Scientist: The target is small ribosomal subunit protein uS8c from Bryopsidales: MTNDTISDVITRLRNASMLGVQTTTLPKTKSSQQILQILKQEGFIHDYKPLSVGSTKTLTGYQRSQPRPQPQFHVTFQPPRSSKPILTNLKRISRPGRRVYARQGEIPRVFGGLGIIILSTSCGMLTDKQAYQKGVGGEVVCSVW

The starting minibinder is: DPEIAALRADNLAEMIELNRTDPEMRRLFRENFRAYERYERAKADGRTSRREVRRLKRRWLRKLRKVARAFERKRRARQ

Predicted structure:
């Protein structure tokens, strides 16, 4: 399988949210940090924190059978009774083999505040609103609503 | 809302392509965006009456349906 870390992060977050779990872990990478920062800022997750290397107290039994220490994030979702949005429609848009790019102003603003589009730009990962404000384009990574 | 069902994440790449390459779609996307901005500005202003805010929202949603119908027509023609 091609190593697409962004798709892996998106799939893990979508699956965890659809299952209704309160927490999950993700590999700590530049991409995952930037995606999680946006999701927290927009209210789609409650919080994320670096997980200490070697800590097994927060992991399920099957994860502890993988003893290779790798940096991870501990992600906390919104509580089930929260009025905050949940990650029901997290979709990878640009994929290896079929990349999707948008120049400044090419992102149609048809969702009208119902959700966000995340772009990878020369200024880092931005929402479609932030990219519009900065006047930049980039790779259309995923949509959230 | 079935009238705007085509405007979903699965079709985002195609919407971007049509915005880039199709003058009609570009015009409709721009008109919808302008209507959305007017609605959002009025809602945020706090000095605009509730009646006017509702009118602007209806105008925006009408433009959105227009985008959806044109996009669906063009998407089907490309299949």
């Amino acid at each position: 399988m091609t190593n697409d870390t962004i798709s892996d992060v998106i799939t893990r977050l979508r699956n965890a949210s659809m299952l209704g779990v309160q927490t999950t872990t993700l590999p700590k990478t530049k991409s995952s940090q930037q995606i999680l920062q946006i999701l927290k800022q927009e209210g789609f997750i409650h919080d994320y924190k670096p997980l200490s290397v070697g800590s097994t107290k927060t992991l399920t039994g099957y994860q502890r059978s993988q003893p290779r220490p790798q940096p991870q994030f501990h992600v906390t979702f919104q509580p089930p009774r929260s009025s905050k949005p949940i990650l029901t429609n997290l979709k990878r848009i640009s994929r290896p083999g079929r990349r999707v790019y948008a120049r400044q102003g090419e992102i149609p603003r048809v969702f009208g505040g119902l959700g966000i589009i995340i772009l990878s730009t020369s200024c880092g990962m931005l929402t479609d609103k932030q990219a519009y404000q900065k006047g930049v384009g980039g790779e259309v990574v995923c949509s959230v609503w | 809302d079935p009238e705007i069902a085509a405007l979903r994440a699965d079709n985002l790449a195609e919407m971007i392509e049509l915005n880039r390459t199709d003058p009609e779609m570009r015009r409709l996307f721009r008109e919808n965006f302008r209507a959305y901005e007017r609605y959002e500005r009025a809602k945020a202003d706090g000095r605009t009456s509730r009646r006017e805010v509702r009118r602007l929202k209806r105008r925006w949603l009408r433009k959105l349906r227009k985008v959806a119908r044109a996009f669906e027509r063009k998407r089907r023609a490309r299949q």

Colleague: All structures and outcomes here are computed predictions, untested by experiment.

Scientist: In helix 2, the binder's F33 rests against the target's R109 and Y132. Is predicted binding impaired by F33→D?

Colleague: Not at all; it's enhanced. D33 still touches R109 and hydrogen-bonds to its backbone, as binder N32 now does too. A small polar side chain probably suits this loop's backbone better than a ring. This design becomes the parent sequence.

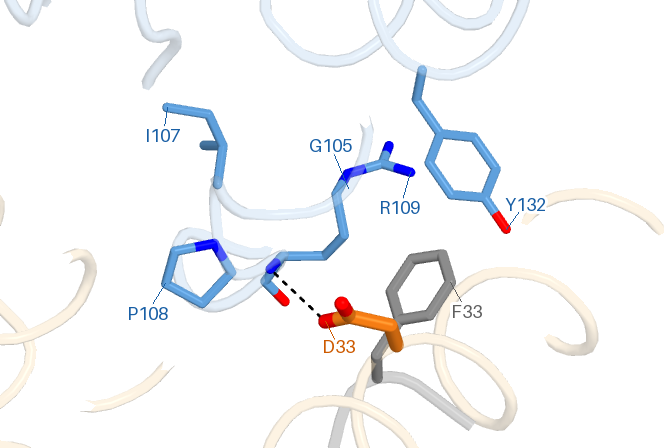
F33→D beside target P108, R109 and Y132, with the old side chain gray, the new one orange and target residues blue. Only one of the repeated predictions is pictured each time, with dashes for its possible hydrogen bonds; the text counts only contacts that most of the models share.

Scientist: Binder A9 contacts target W145, E40 grazes target K129, and E72 has no lasting contact. Would A9→G + E40→Q + E72→D be expected to raise or lower binding?

Colleague: Neither; it would likely stay about level. G9 only brushes the target around W145, and Q40 and D72 make no stable contacts. The parent sequence stays.

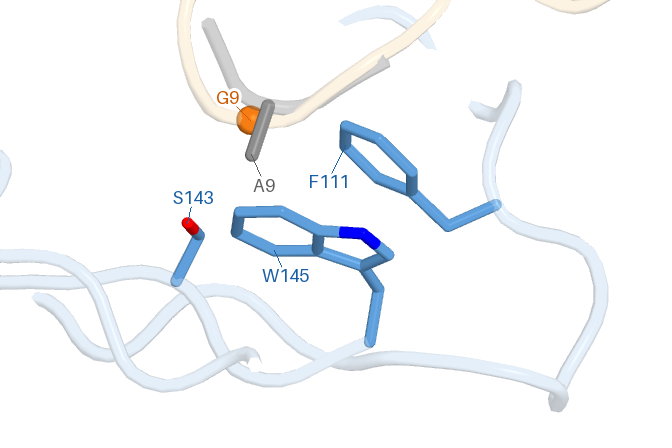
A9→G near target F111, S143 and W145.

Scientist: F29, in the binder's helix 2, lies against target P108 and V110. If F29→M were the only difference, would predicted binding remain the same?

Colleague: No, it would decrease. M29 keeps P108 but loses V110, and binder N32 loses its backbone hydrogen bond. The broad ring seems to span this hydrophobic patch better than a flexible chain, so F29 stays.

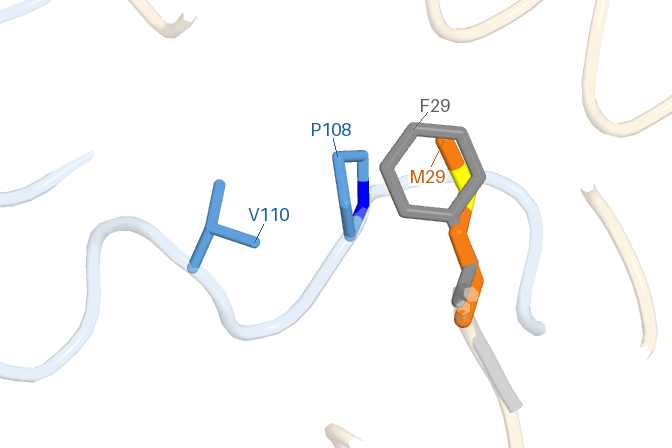
F29→M beside target P108 and V110.

Scientist: In helix 1, binder R8 just grazes target F111. How does modelled binding shift, if at all, with R8→F?

Colleague: It doesn't shift appreciably. F8 reaches target V110, but binder L7 and M15 lose hold of that residue, so the changes may cancel. The substitution isn't adopted.

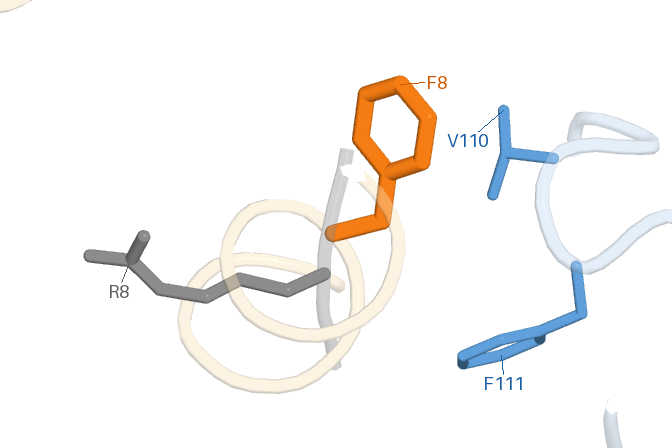
R8→F near target V110 and F111.

Scientist: Binder Y36, in helix 2, leans on target R109 and G112. How does Y36→D alter the predicted interaction?

Colleague: It's diminished. D36 forms a salt bridge with R109, but binder E37 loses its own, and position 36 no longer covers G112. Trading one salt bridge for another probably can't make up for the missing ring. Y36 stays.

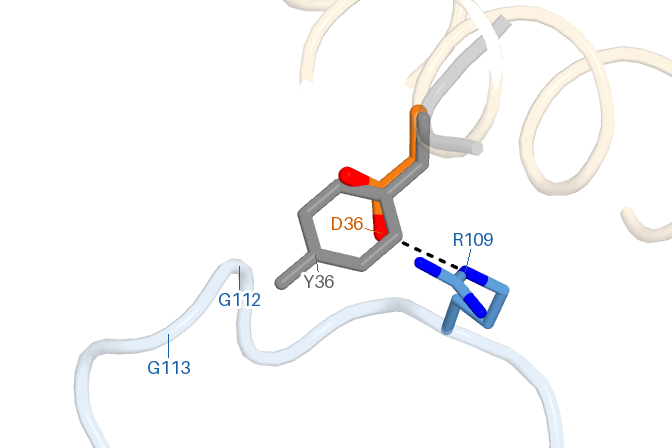
Y36→D beside target R109, G112 and G113.

Scientist: Back to binder A9, against target W145. Is predicted binding impaired by A9→G alone?

Colleague: No, it's preserved. G9 lightly touches target I93, F111, S143 and W145, so alanine's methyl group appears dispensable. The parent sequence is unchanged.

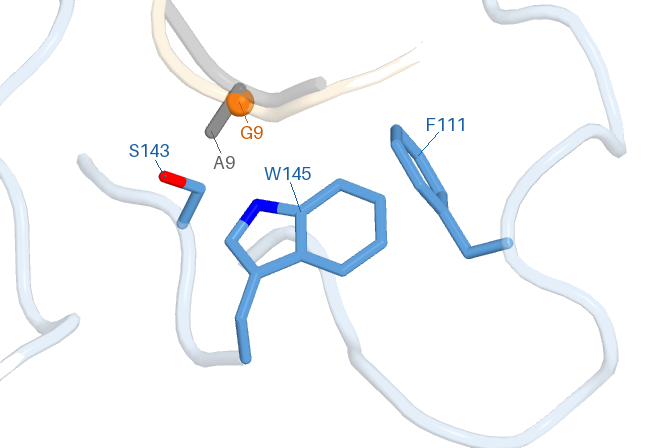
A9→G near target F111, S143 and W145.

Scientist: L7, in the binder's helix 1, meets target V110. Would L7→M be expected to raise or lower binding?

Colleague: Lower it, most likely, so L7 stays. M7 also meets V110, and the contacts don't explain the drop.

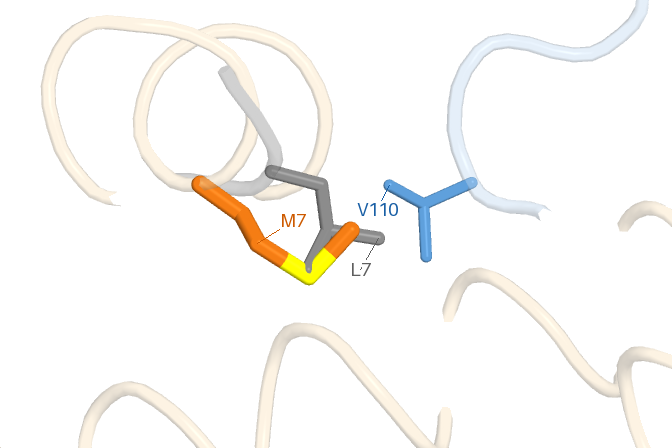
L7→M beside target V110.

Scientist: Binder R8 still only skims target F111. With R8→T as the sole difference, would computed binding remain the same?

Colleague: Yes, roughly. T8 skims F111 too, suggesting that arginine's length and charge add little here. The parent sequence stands.

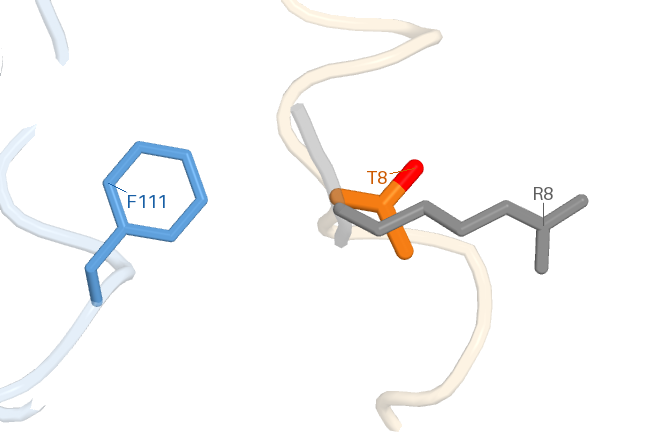
R8→T near target F111.

Scientist: Binder R8 grazes target F111, A9 touches target W145, and D10 forms a salt bridge with target K91. How does predicted binding shift with R8→F + A9→G + D10→E?

Colleague: It shifts upward, giving a new parent sequence. F8 contacts V110, G9 makes a backbone hydrogen bond to target S143, and the longer E10 keeps the salt bridge while reaching W145. Glycine may let helix 1 settle closer to the target's strand. However, R8→F and A9→G are each neutral alone, and D10→E isn't tried alone, so no single substitution earns the credit.

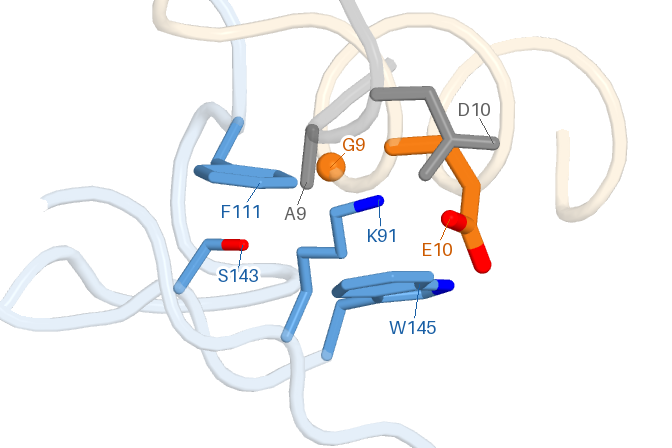
A9→G + D10→E near target K91, F111, S143 and W145.

Scientist: Further along helix 1, binder N19 hydrogen-bonds to the backbone of target E106. How does N19→D alter the modelled interaction?

Colleague: The interaction is diminished. D19 loses that bond and only brushes target G105 and E106. Aspartate lacks the amide's hydrogen-bond donor and brings negative charge near a glutamate, either of which could explain it. N19 stays.

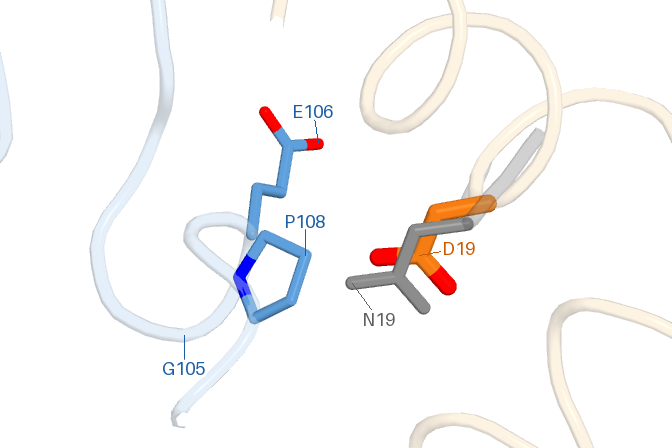
N19→D beside target G105, E106 and P108.

Scientist: Binder E10 pairs with target K91 and touches W145. Is predicted binding impaired by E10→N?

Colleague: No, it's preserved. N10 touches both without a salt bridge, while binder M15 regains target P108 and V110. The charge pair seems replaceable, though the parent sequence keeps E10.

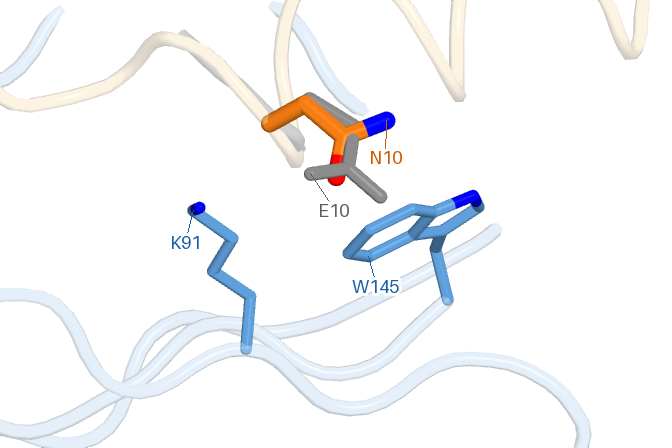
E10→N beside target K91 and W145.

Scientist: Binder G9 bonds to target S143, E10 engages K91 and W145, and D33 bonds to R109's backbone. Would G9→A + E10→D + D33→Q be expected to raise or lower binding?

Colleague: Lower it sharply, most likely. A9 touches W145 and D10 still pairs with K91, while Q33 rests against R109 and target Y132. The hydrogen bonds from positions 9 and 33 vanish, as does the one from binder N19 to target E106. Losing several anchors probably hurts, but the blame can't be divided among the substitutions. None is kept.

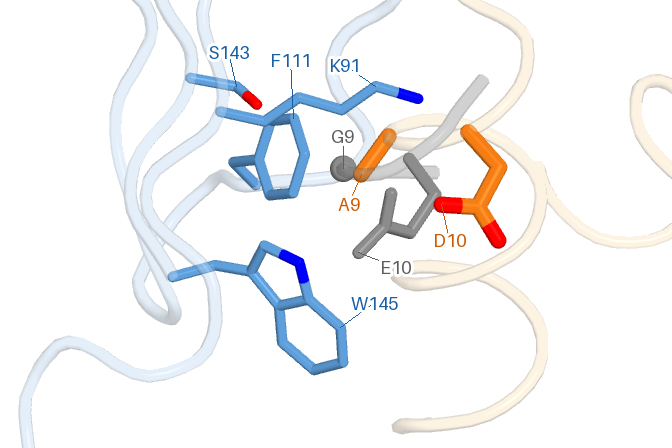
G9→A + E10→D near target K91, F111, S143 and W145.

Scientist: Binder F8 sits against target V110. If F8→G were the only difference, would predicted binding remain the same?

Colleague: No, it would decrease. G8 just grazes target F111, and although binder L7 and M15 return to V110, G9 loses its bond to S143 and E10 leaves W145. Arginine and threonine do as well as phenylalanine in the earlier parent sequence, so the trouble may be two adjacent glycines loosening the helix. F8 stays.

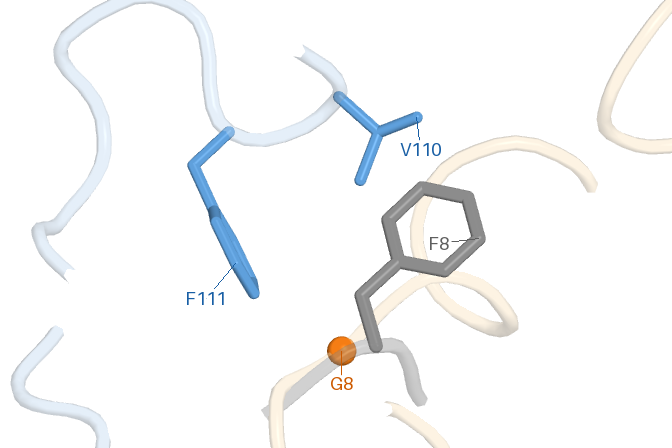
F8→G near target V110 and F111.

Scientist: L12, in the binder's helix 1, nestles against target I93 and I117. How does computed binding shift with L12→V?

Colleague: It shifts upward. V12 keeps both contacts, while binder A5 reaches target L114, and binder M15 and N19 reach target P108. The smaller hydrophobic side chain may let the helix sit more snugly. This becomes the parent sequence.

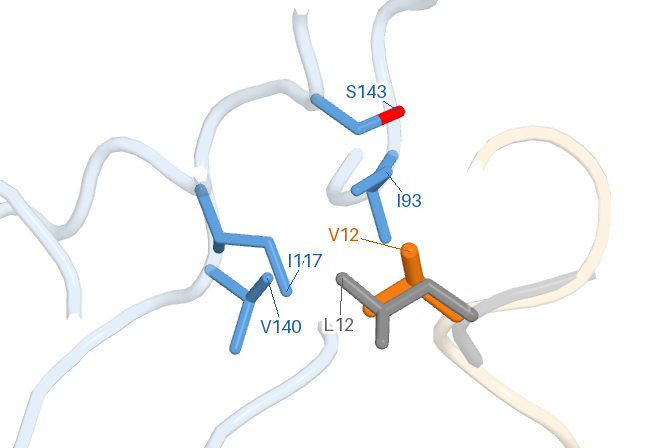
L12→V among target I93, I117, V140 and S143.

Scientist: Binder E10 engages target K91 and W145, and N19 bonds to E106's backbone and touches P108. Binder R20 bonds to target Y101's backbone and forms a salt bridge with E106. How does E10→N + N19→E + R20→Y alter the predicted interaction?

Colleague: It's greatly diminished. N10 keeps only W145, E19 keeps only P108, and Y20 scarcely reaches E106. Since E10→N is neutral in the previous parent sequence, the lost polar bonds at 19 and 20 are the likelier cause, though their effects can't be separated. The parent sequence stays.

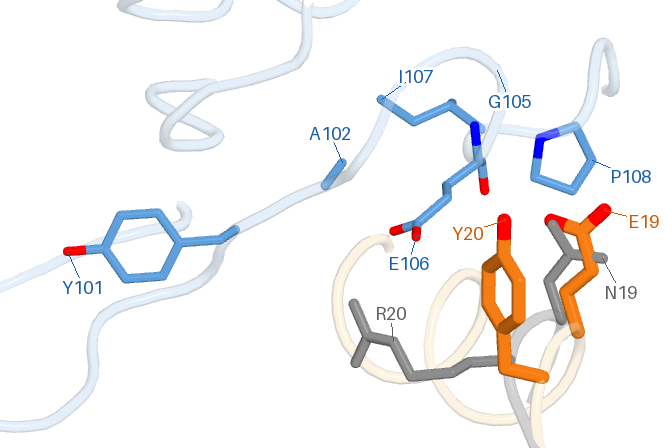
N19→E + R20→Y near target Y101, E106 and P108.

Scientist: Early in helix 1, binder A6 touches target W145. Is predicted binding impaired by A6→M?

Colleague: No, it's preserved. M6 touches the same tryptophan, and the extra length apparently adds little. A6 stays.

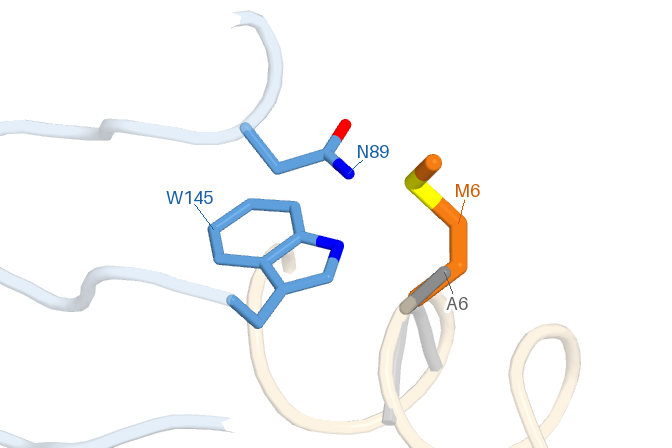
A6→M near target N89 and W145.

Scientist: Which design comes out best, and what does this target want?

Colleague: The best carries R8→F + A9→G + D10→E + L12→V + F33→D. It has a confidently modelled interface and is predicted to bind far better than the start: DPEIAALFGENVAEMIELNRTDPEMRRLFRENDRAYERYERAKADGRTSRREVRRLKRRWLRKLRKVARAFERKRRARQ

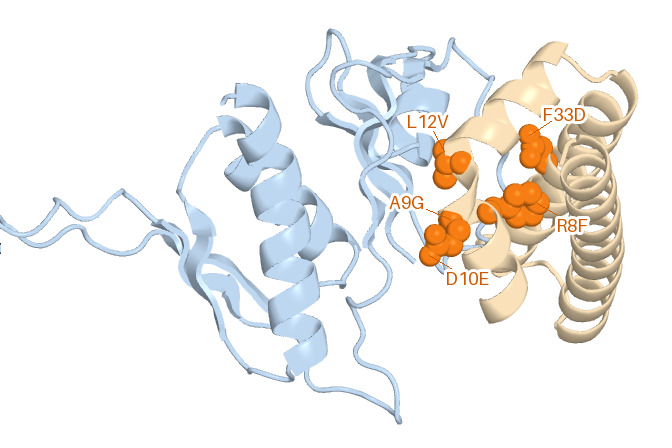
The final complex, with the target pale blue, the binder pale orange and side chains that differ from the start as orange spheres.

Colleague: In helix 1, the predictions favor a compact hydrophobic residue at binder position 12, against target I93 and I117, and leucine over methionine at 7. They favor F8, G9 and E10 as a set, although 10 tolerates asparagine and 6 tolerates methionine. Binder N19 and R20 appear to supply polar anchors around target Y101 and E106.

In helix 2, the predictions favor aromatic rings at 29 and 36, covering the target's loop from P108 to G112, and aspartate at 33, bonding to R109's backbone. They argue against an acidic residue at 19, glycines at both 8 and 9, and giving up a ring's contact for a salt bridge.